Nanobody substitutions against a cytosolic protein from Bacillaceae

Target sequence, possibly one domain of the protein: RRSCDMGLKEFFSNRTETSENHQVKELRTRYYKTTKTQAMKVVKEMLEQEPRITLLDVSEDRGEINAEFIKPKRAYLVVNIITVFPYRTAIDFAIITKTSLPMDFGYSKKETLALYERLDKHLEFVGTSLSEKEQV

Starting nanobody: EVQLVESGGGLVQPGGSLRLSCAASDYTFSSYSMGWYRQAPGKGREFVAAITTSGSTYYADSVKGRFTISRDNSKNTVYLQMNSLRAEDTAVYYCAALDEDYYILLYWGQGTQVTVSS

Co-folded model of the target and the binder:
């Protein structure tokens, strides 16, 4: 049904992108008490230690890391890292599953959340934007 | 809700100057730290400069010495003076309001284009 598309977009998609205003609270952009340089280093090392991931490109100038999952499903991974204020760095993930199907049944969402869980172990998490806006 | 509107972008030759303005719709402007960010085609958005509620300023290394951020709370406006412009400064420039306690982005403007070209 078309009415289900609004509430199940991530389930019926081959991609997951985090964002400041994401409807799913766990997929909102996360902020860390660190610099862009340190965050880039931590993410790069985290991805290098993962046998299922191949790094494709690292651009420190753009705050962007491109990689690919090779197992269990092939997917593109883009990491975007931006310092918004000294020692306040936002990190976003986008995962796009390479499949002939129009959806990945939550695979890209699961992998995105797993990356944030690993990241939270290496960097000091500060918050998300909607925790501040909901004070109204 | 804060609405932010950037202006002052345009086409300029290398070595030239532009002054960007960002007007806020809200009397609570003085309670936000404000920042300027830019995004070149095919690249991610990057930090340019920030100014706190107390007036302390911060700059990306790539613009330090060439750009100056300032604010006028009586006009609910933040400014970015851009001198000695280079082709690499070509981007859409955005202003943003940040939460004072955690410095998390709360509101963004629509952006203004700056093009530095011979």
């Amino acid at each position: 049904r078309r009415s289900c598309d609004m509430g199940l977009k991530e389930f019926f998609s081959n991609r997951t992108e985090t964002s400041e205003n994401h409807q799913v609270k766990e997929l909102r952009t996360r902020y860390y008490k660190t610099t862009k340089t340190q965050a880039m280093k931590v993410v790069k090392e985290m991805l290098e230690q993962e046998p299922r991931i191949t790094l494709l490109d690292v651009s420190e100038d753009r705050g962007e890391i491109n990689a690919e999952f090779i197992k269990p499903k092939r997917a593109y991974l883009v990491v975007n890292i931006i310092t918004v204020f000294p020692y306040r760095t936002a990190i976003d993930f986008a995962i796009i599953t390479k499949t002939s199907l129009p959806m990945d049944f939550g695979y890209s969402k699961k992998e995105t959340l797993a990356l944030y869980e690993r990241l939270d172990k290496h960097l000091e998490f500060v918050g998300t934007s909607l925790s501040e806006k909901e004070q109204v | 809700e804060v609405q932010l509107v950037e202006s002052g972008g345009g086409l300029v030759q290398p070595g030239g100057s532009l002054r960007l303005s960002c007007a806020a719709s809200d009397y609570t402007f003085s309670s936000y730290s404000m920042g300027w960010y830019r995004q070149a085609p095919g690249k991610g958005r990057e930090f340019v400069a920030a100014i706190t509620t107390s007036g302390s300023t911060y700059y990306a290394d790539s613009v330090k010495g060439r750009f100056t951020i300032s604010r006028d709370n009586s006009k609910n406006t933040v400014y970015l003076q851009m001198n000695s412009l280079r082709a690499e400064d070509t981007a859409v420039y955005y202003c943003a309001a940040l939460d004072e306690d955690y410095y998390i982005l709360l509101y963004w403007g629509q952006g203004t284009q700056v093009t530095v070209s011979s």

The site includes a target strand bearing V84 and F85, together with target Y31, P86, R88 and the loop and helix from V126 onward. The nanobody meets it with CDR2, CDR3 and part of its framework. Numbering is sequential along each chain. All structures and effects on binding described here are computed predictions, with no laboratory measurement behind them.

1. Y103 in CDR3 rests against target F85. What does Y103->I do? Result: The candidate ranks lower than the starting sequence and is dropped. It has no reliable modelled placement, so its contacts are unknown, but a ring may suit the target's phenylalanine better than a branched chain does.

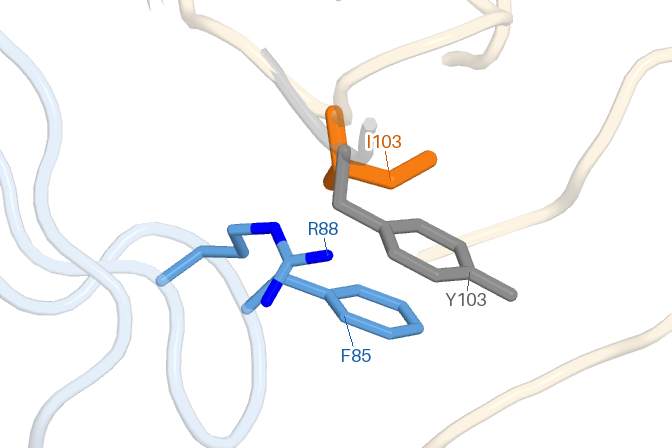
Y103->I beside target F85 and R88, with the old side chain gray, the new one orange and target residues blue. These views use one predicted model apiece and draw its polar contacts as dashes; some don't hold up in repeat predictions, and the text doesn't count them.

2. Y102 in CDR3 touches target V126 and E132 and makes a backbone hydrogen bond to target R88. How does Y102->D fare? Result: Predicted affinity falls, and the parent sequence stays. The binding geometry is uncertain, though aspartate plausibly suffers from bringing a negative charge near target E132.

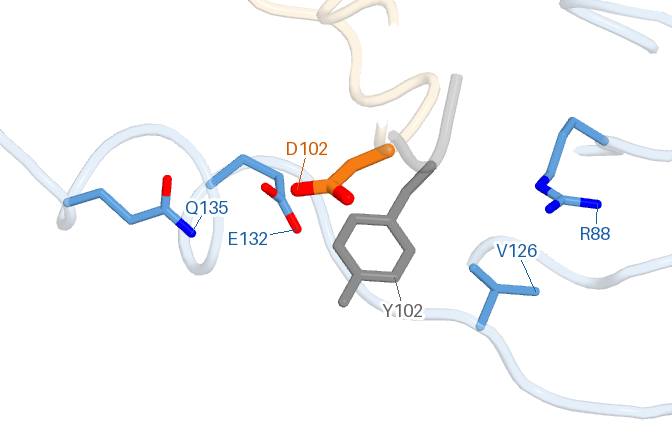
Y102->D laid onto the parent's pose, with target R88, V126 and E132.

3. I104 in CDR3 lies against target Y31, G127, T128 and S129. What follows from I104->L? Result: This candidate is predicted to bind worse and is set aside. No dependable complex emerges. Since the two side chains are isomers, the position of the branch probably matters.

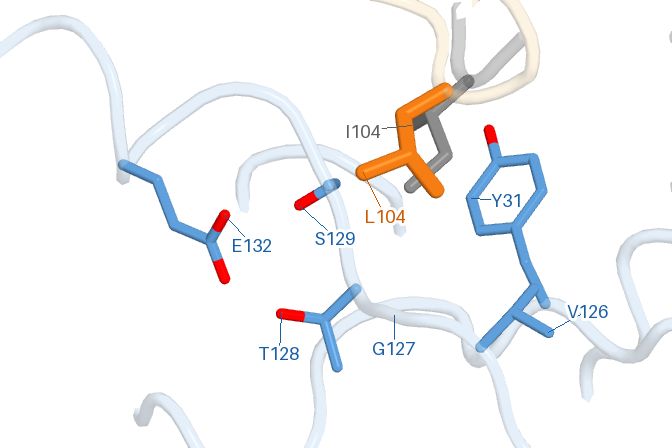
I104->L among target Y31, V126 to S129 and E132.

4. D99 in CDR3 touches target E132, placing two negative charges close together. What is the effect of D99->Y? Result: It ranks lower, leaving the parent sequence in place. The new contacts cannot be assigned, but the ring's bulk may cost more than removing the charge saves.

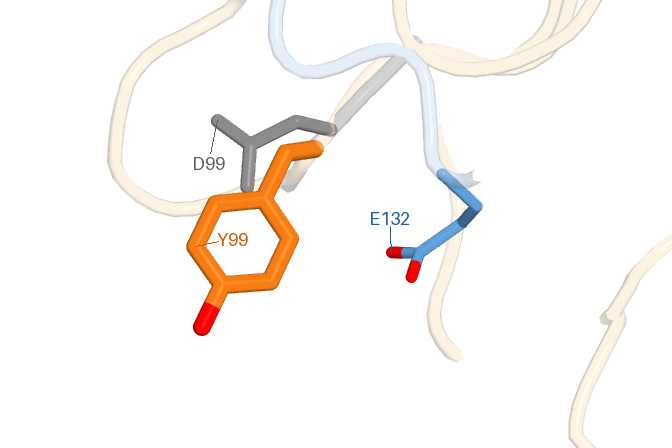
D99->Y next to target E132.

5. Y58 in CDR2 covers target F85 and P86, while binder D99 adjoins target E132. What happens with Y58->S/D99->Y? Result: Predicted affinity falls, and neither substitution is kept. The complex is unresolved, and because D99->Y is unfavorable alone, the serine's share is unclear.

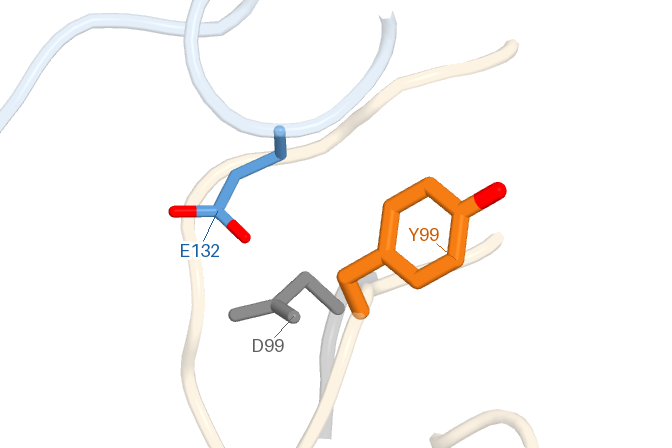
D99->Y laid onto the parent's pose, near target E132.

6. L105 in CDR3 contacts target V84. How does L105->I compare? Result: The candidate ranks higher and becomes the parent sequence. I105 retains target V84 and adds both packing and a backbone hydrogen bond with target Y31. Binder D99 and Y102 lose contact with target E132. Branching nearer the backbone may seat the loop better, perhaps also easing charge repulsion.

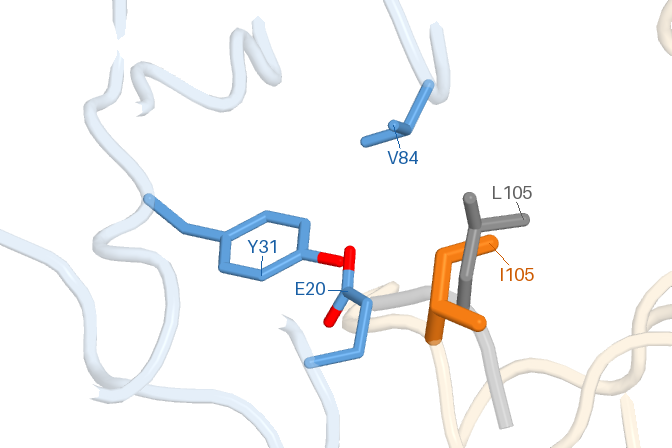
L105->I with target E20, Y31 and V84.

7. Binder Y102 now touches target V126 and keeps its backbone hydrogen bond to target R88. What does Y102->H bring? Result: Predicted affinity rises, and H102 is carried forward. The backbone bond survives while the V126 contact disappears, so the contacts do not explain the gain. A smaller ring without aspartate's negative charge may simply fit more easily.

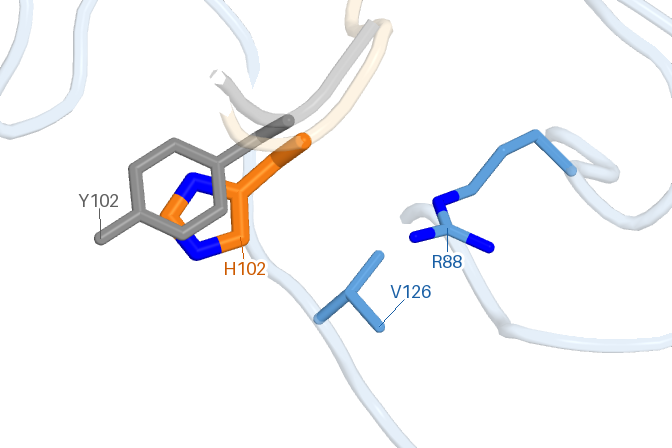
Y102->H with target R88 and V126.

8. Binder I105 sits against target Y31 and V84, with a backbone hydrogen bond to the former. How does I105->R fare? Result: It is predicted to bind far worse, so isoleucine stays. No trustworthy arrangement is found; a long, charged side chain probably suits this nonpolar contact poorly.

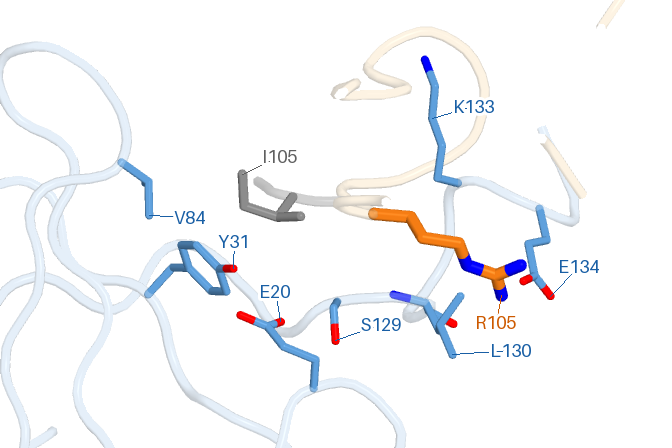
I105->R laid onto the parent's pose, with target residues including Y31, V84 and K133.

9. Binder Y58 lies over target F85 and P86. What comes of Y58->L? Result: The candidate ranks far lower and is discarded. Its placement is uncertain, but leucine is also hydrophobic, which suggests that tyrosine's reach or flat face matters.

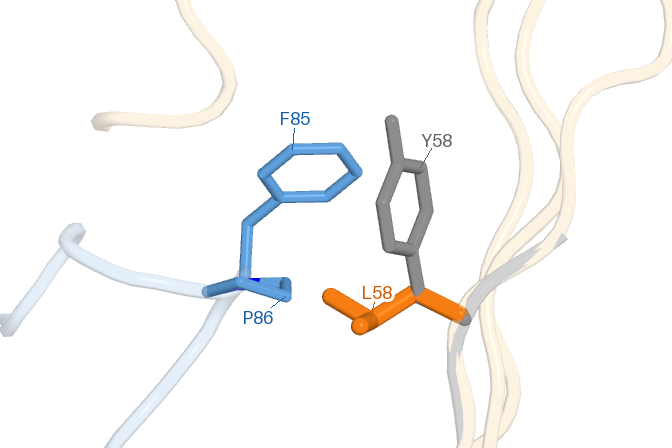
Y58->L laid onto the parent's pose, beside target F85 and P86.

10. Binder Y103 still meets target F85. What does Y103->I do in a parent sequence carrying H102 and I105? Result: Predicted affinity falls sharply, and tyrosine is retained. Again there is no reliable complex to inspect. Losses in both backgrounds support a preference for an aromatic ring.

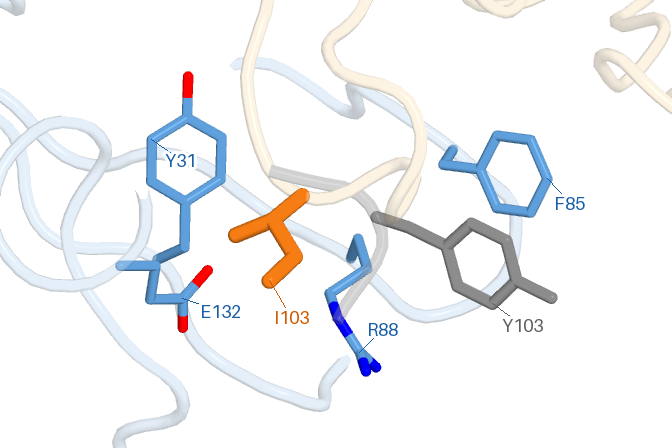
Y103->I with target Y31, F85, R88 and E132.

11. L98 in CDR3 also touches target F85. What is the effect of L98->F? Result: This candidate ranks far below the parent sequence and is dropped. Its contacts cannot be read with confidence. Several binder side chains already surround target F85, possibly leaving no room for another ring.

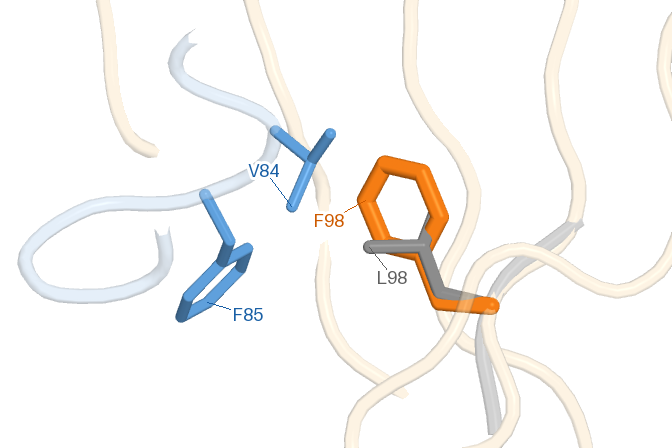
L98->F laid onto the parent's pose, with target V84 and F85.

12. Neither S31 in CDR1 nor E100 in CDR3 touches the target consistently. What happens with S31->T/E100->D? Result: The candidate is predicted to bind better, and both substitutions join the parent sequence. Neither new residue makes a lasting contact, but framework K43 now reaches target D61, and binder I104 adds target V126 and E132. An indirect adjustment of loop shape or orientation is plausible, though neither substitution can be credited alone.

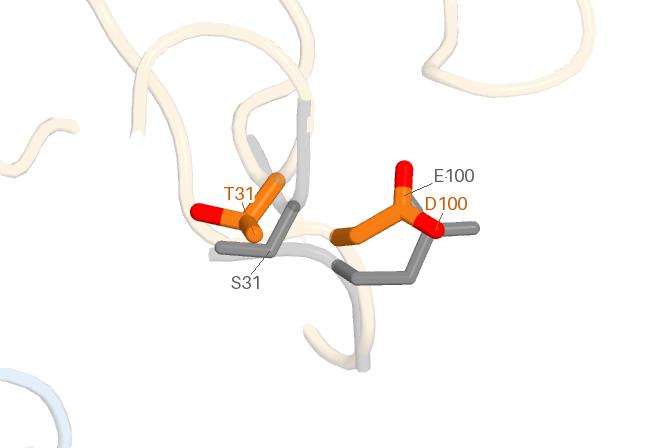
S31->T/E100->D, with no target residue close enough to be drawn.

13. A50 in CDR2 touches target F85. L106 in CDR3 lies against target E132 and K133, with a backbone hydrogen bond to the latter. How does A50->L/L106->Y compare? Result: Predicted affinity falls steeply, and the pair is rejected. L50 still meets target F85, whereas Y106 shifts to target S129 and L130. Binder F47, Y58 and L98 lose target T83, P86 and F85, respectively. Extra bulk at either position may push the surfaces out of register.

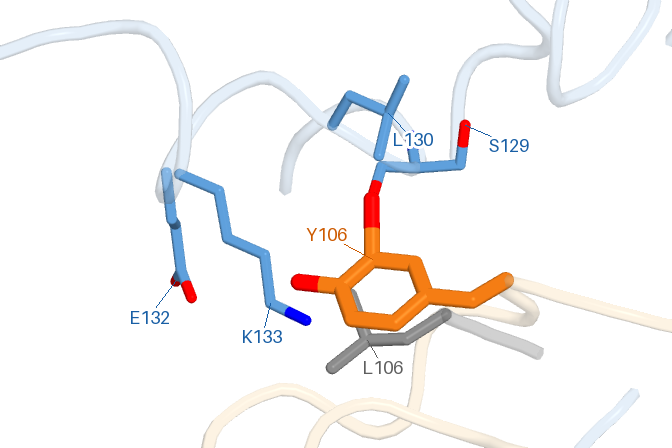
L106->Y with target S129, L130, E132 and K133.

14. Binder Y58 continues to cover target F85 and P86. What does Y58->L do with binder T31 and D100 present? Result: It ranks far lower, so Y58 remains. The binding mode is again undetermined, and the intervening substitutions do not appear to relieve the need for tyrosine.

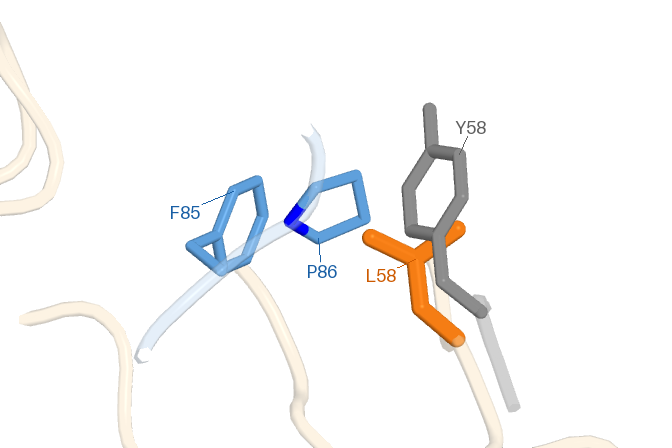
Y58->L beside target F85 and P86.

15. Binder I104 now spans target Y31, V126 to S129 and E132. What follows from I104->T? Result: The candidate is predicted to bind worse and is not kept. T104 holds only target Y31 and T128, and binder L106 loses its contact with target E132 and its backbone bond to target K133. In the framework, R45 gains target I82, and F47 trades target T83 for V84. Threonine branches like isoleucine but is probably too small and polar to fill this surface.

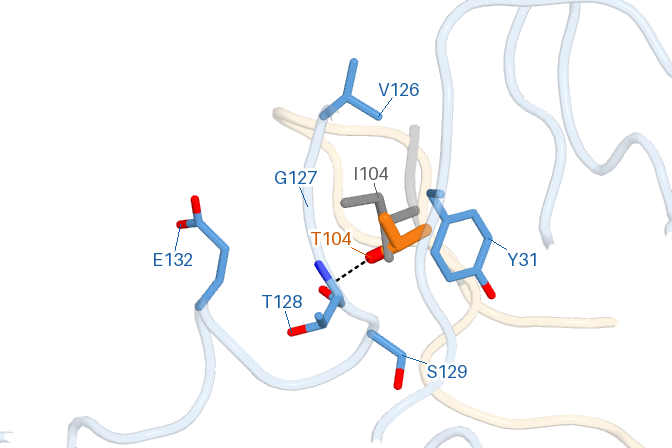
I104->T among target Y31, V126 to S129 and E132.

16. Binder Y58 and Y103 both touch target F85, and Y58 also meets target P86. How does Y58->L/Y103->L fare? Result: Predicted affinity falls a long way, and both tyrosines stay. No credible placement emerges. Y58->L alone is heavily penalized, so this says little about Y103->L.

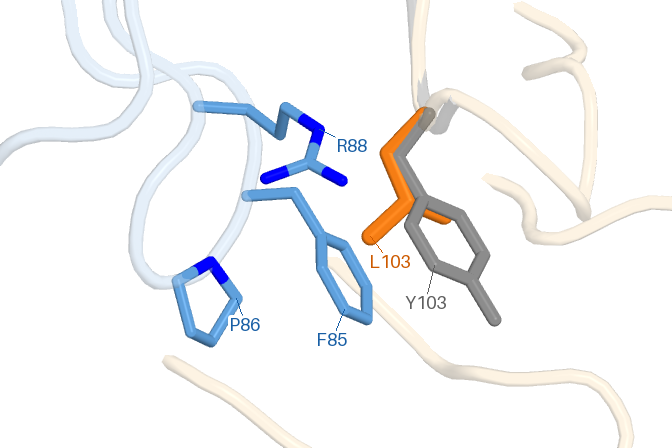
Y103->L with target F85, P86 and R88.

17. Binder Y103 contacts target F85, and binder I105 contacts target Y31 and V84. What comes of Y103->L/I105->V? Result: The candidate ranks far lower, and the parent sequence stands. L103 touches target F85 and R88. V105 keeps target V84 and makes a backbone hydrogen bond to target Y31 but no longer packs against it. Binder F47 leaves target T83, and binder D99 leaves target E132. The missing ring, the shorter side chain at 105, or both may be responsible.

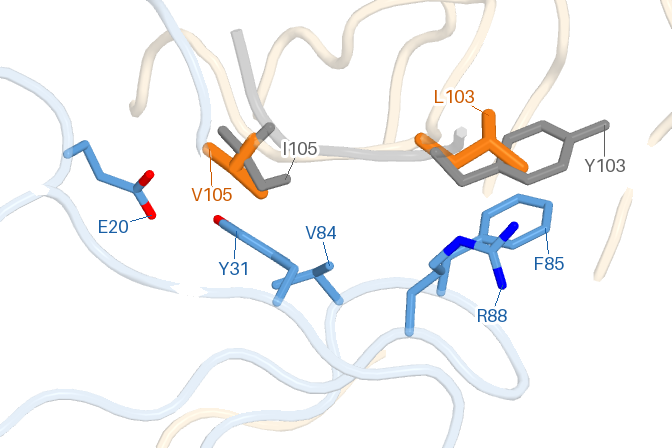
Y103->L/I105->V with target Y31, V84, F85 and R88.

The best design overall is candidate 12, carrying S31->T/E100->D/Y102->H/L105->I. It ranks far higher than the start, and its interface is modelled with moderate confidence.

Final sequence: EVQLVESGGGLVQPGGSLRLSCAASDYTFSTYSMGWYRQAPGKGREFVAAITTSGSTYYADSVKGRFTISRDNSKNTVYLQMNSLRAEDTAVYYCAALDDDHYIILYWGQGTQVTVSS

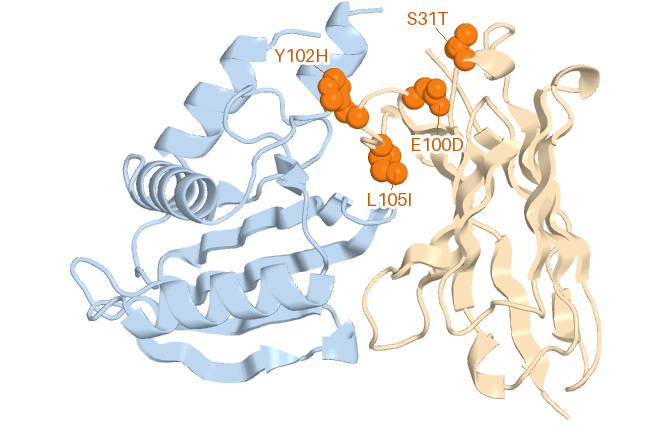
The whole final complex, with the target pale blue, the binder pale orange and side chains that differ from the start as orange spheres.

The predictions favor a binder that surrounds target F85 with tyrosines at 58 and 103 and leucine at 98, supported by F47, A50 and T52. They favor isoleucine at 104, against target Y31 and the V126 to S129 stretch, and at 105, against target Y31 and V84. Histidine is preferred at 102, where the final model has it hydrogen bonding to target R88 and E132. Binder T31 and D100 are favored as a pair, apparently indirectly. Further hydrogen bonds join binder Y37, G44 and L106 to target V84, D61 and K133, respectively.

The same predictions argue against aliphatic replacements for the binder's Y58 and Y103, larger rings at 98 or 99, aspartate at 102, leucine or threonine at 104, arginine at 105, and enlarging 50 and 106 together. At this largely nonpolar site, side-chain shape appears to matter as much as hydrophobicity.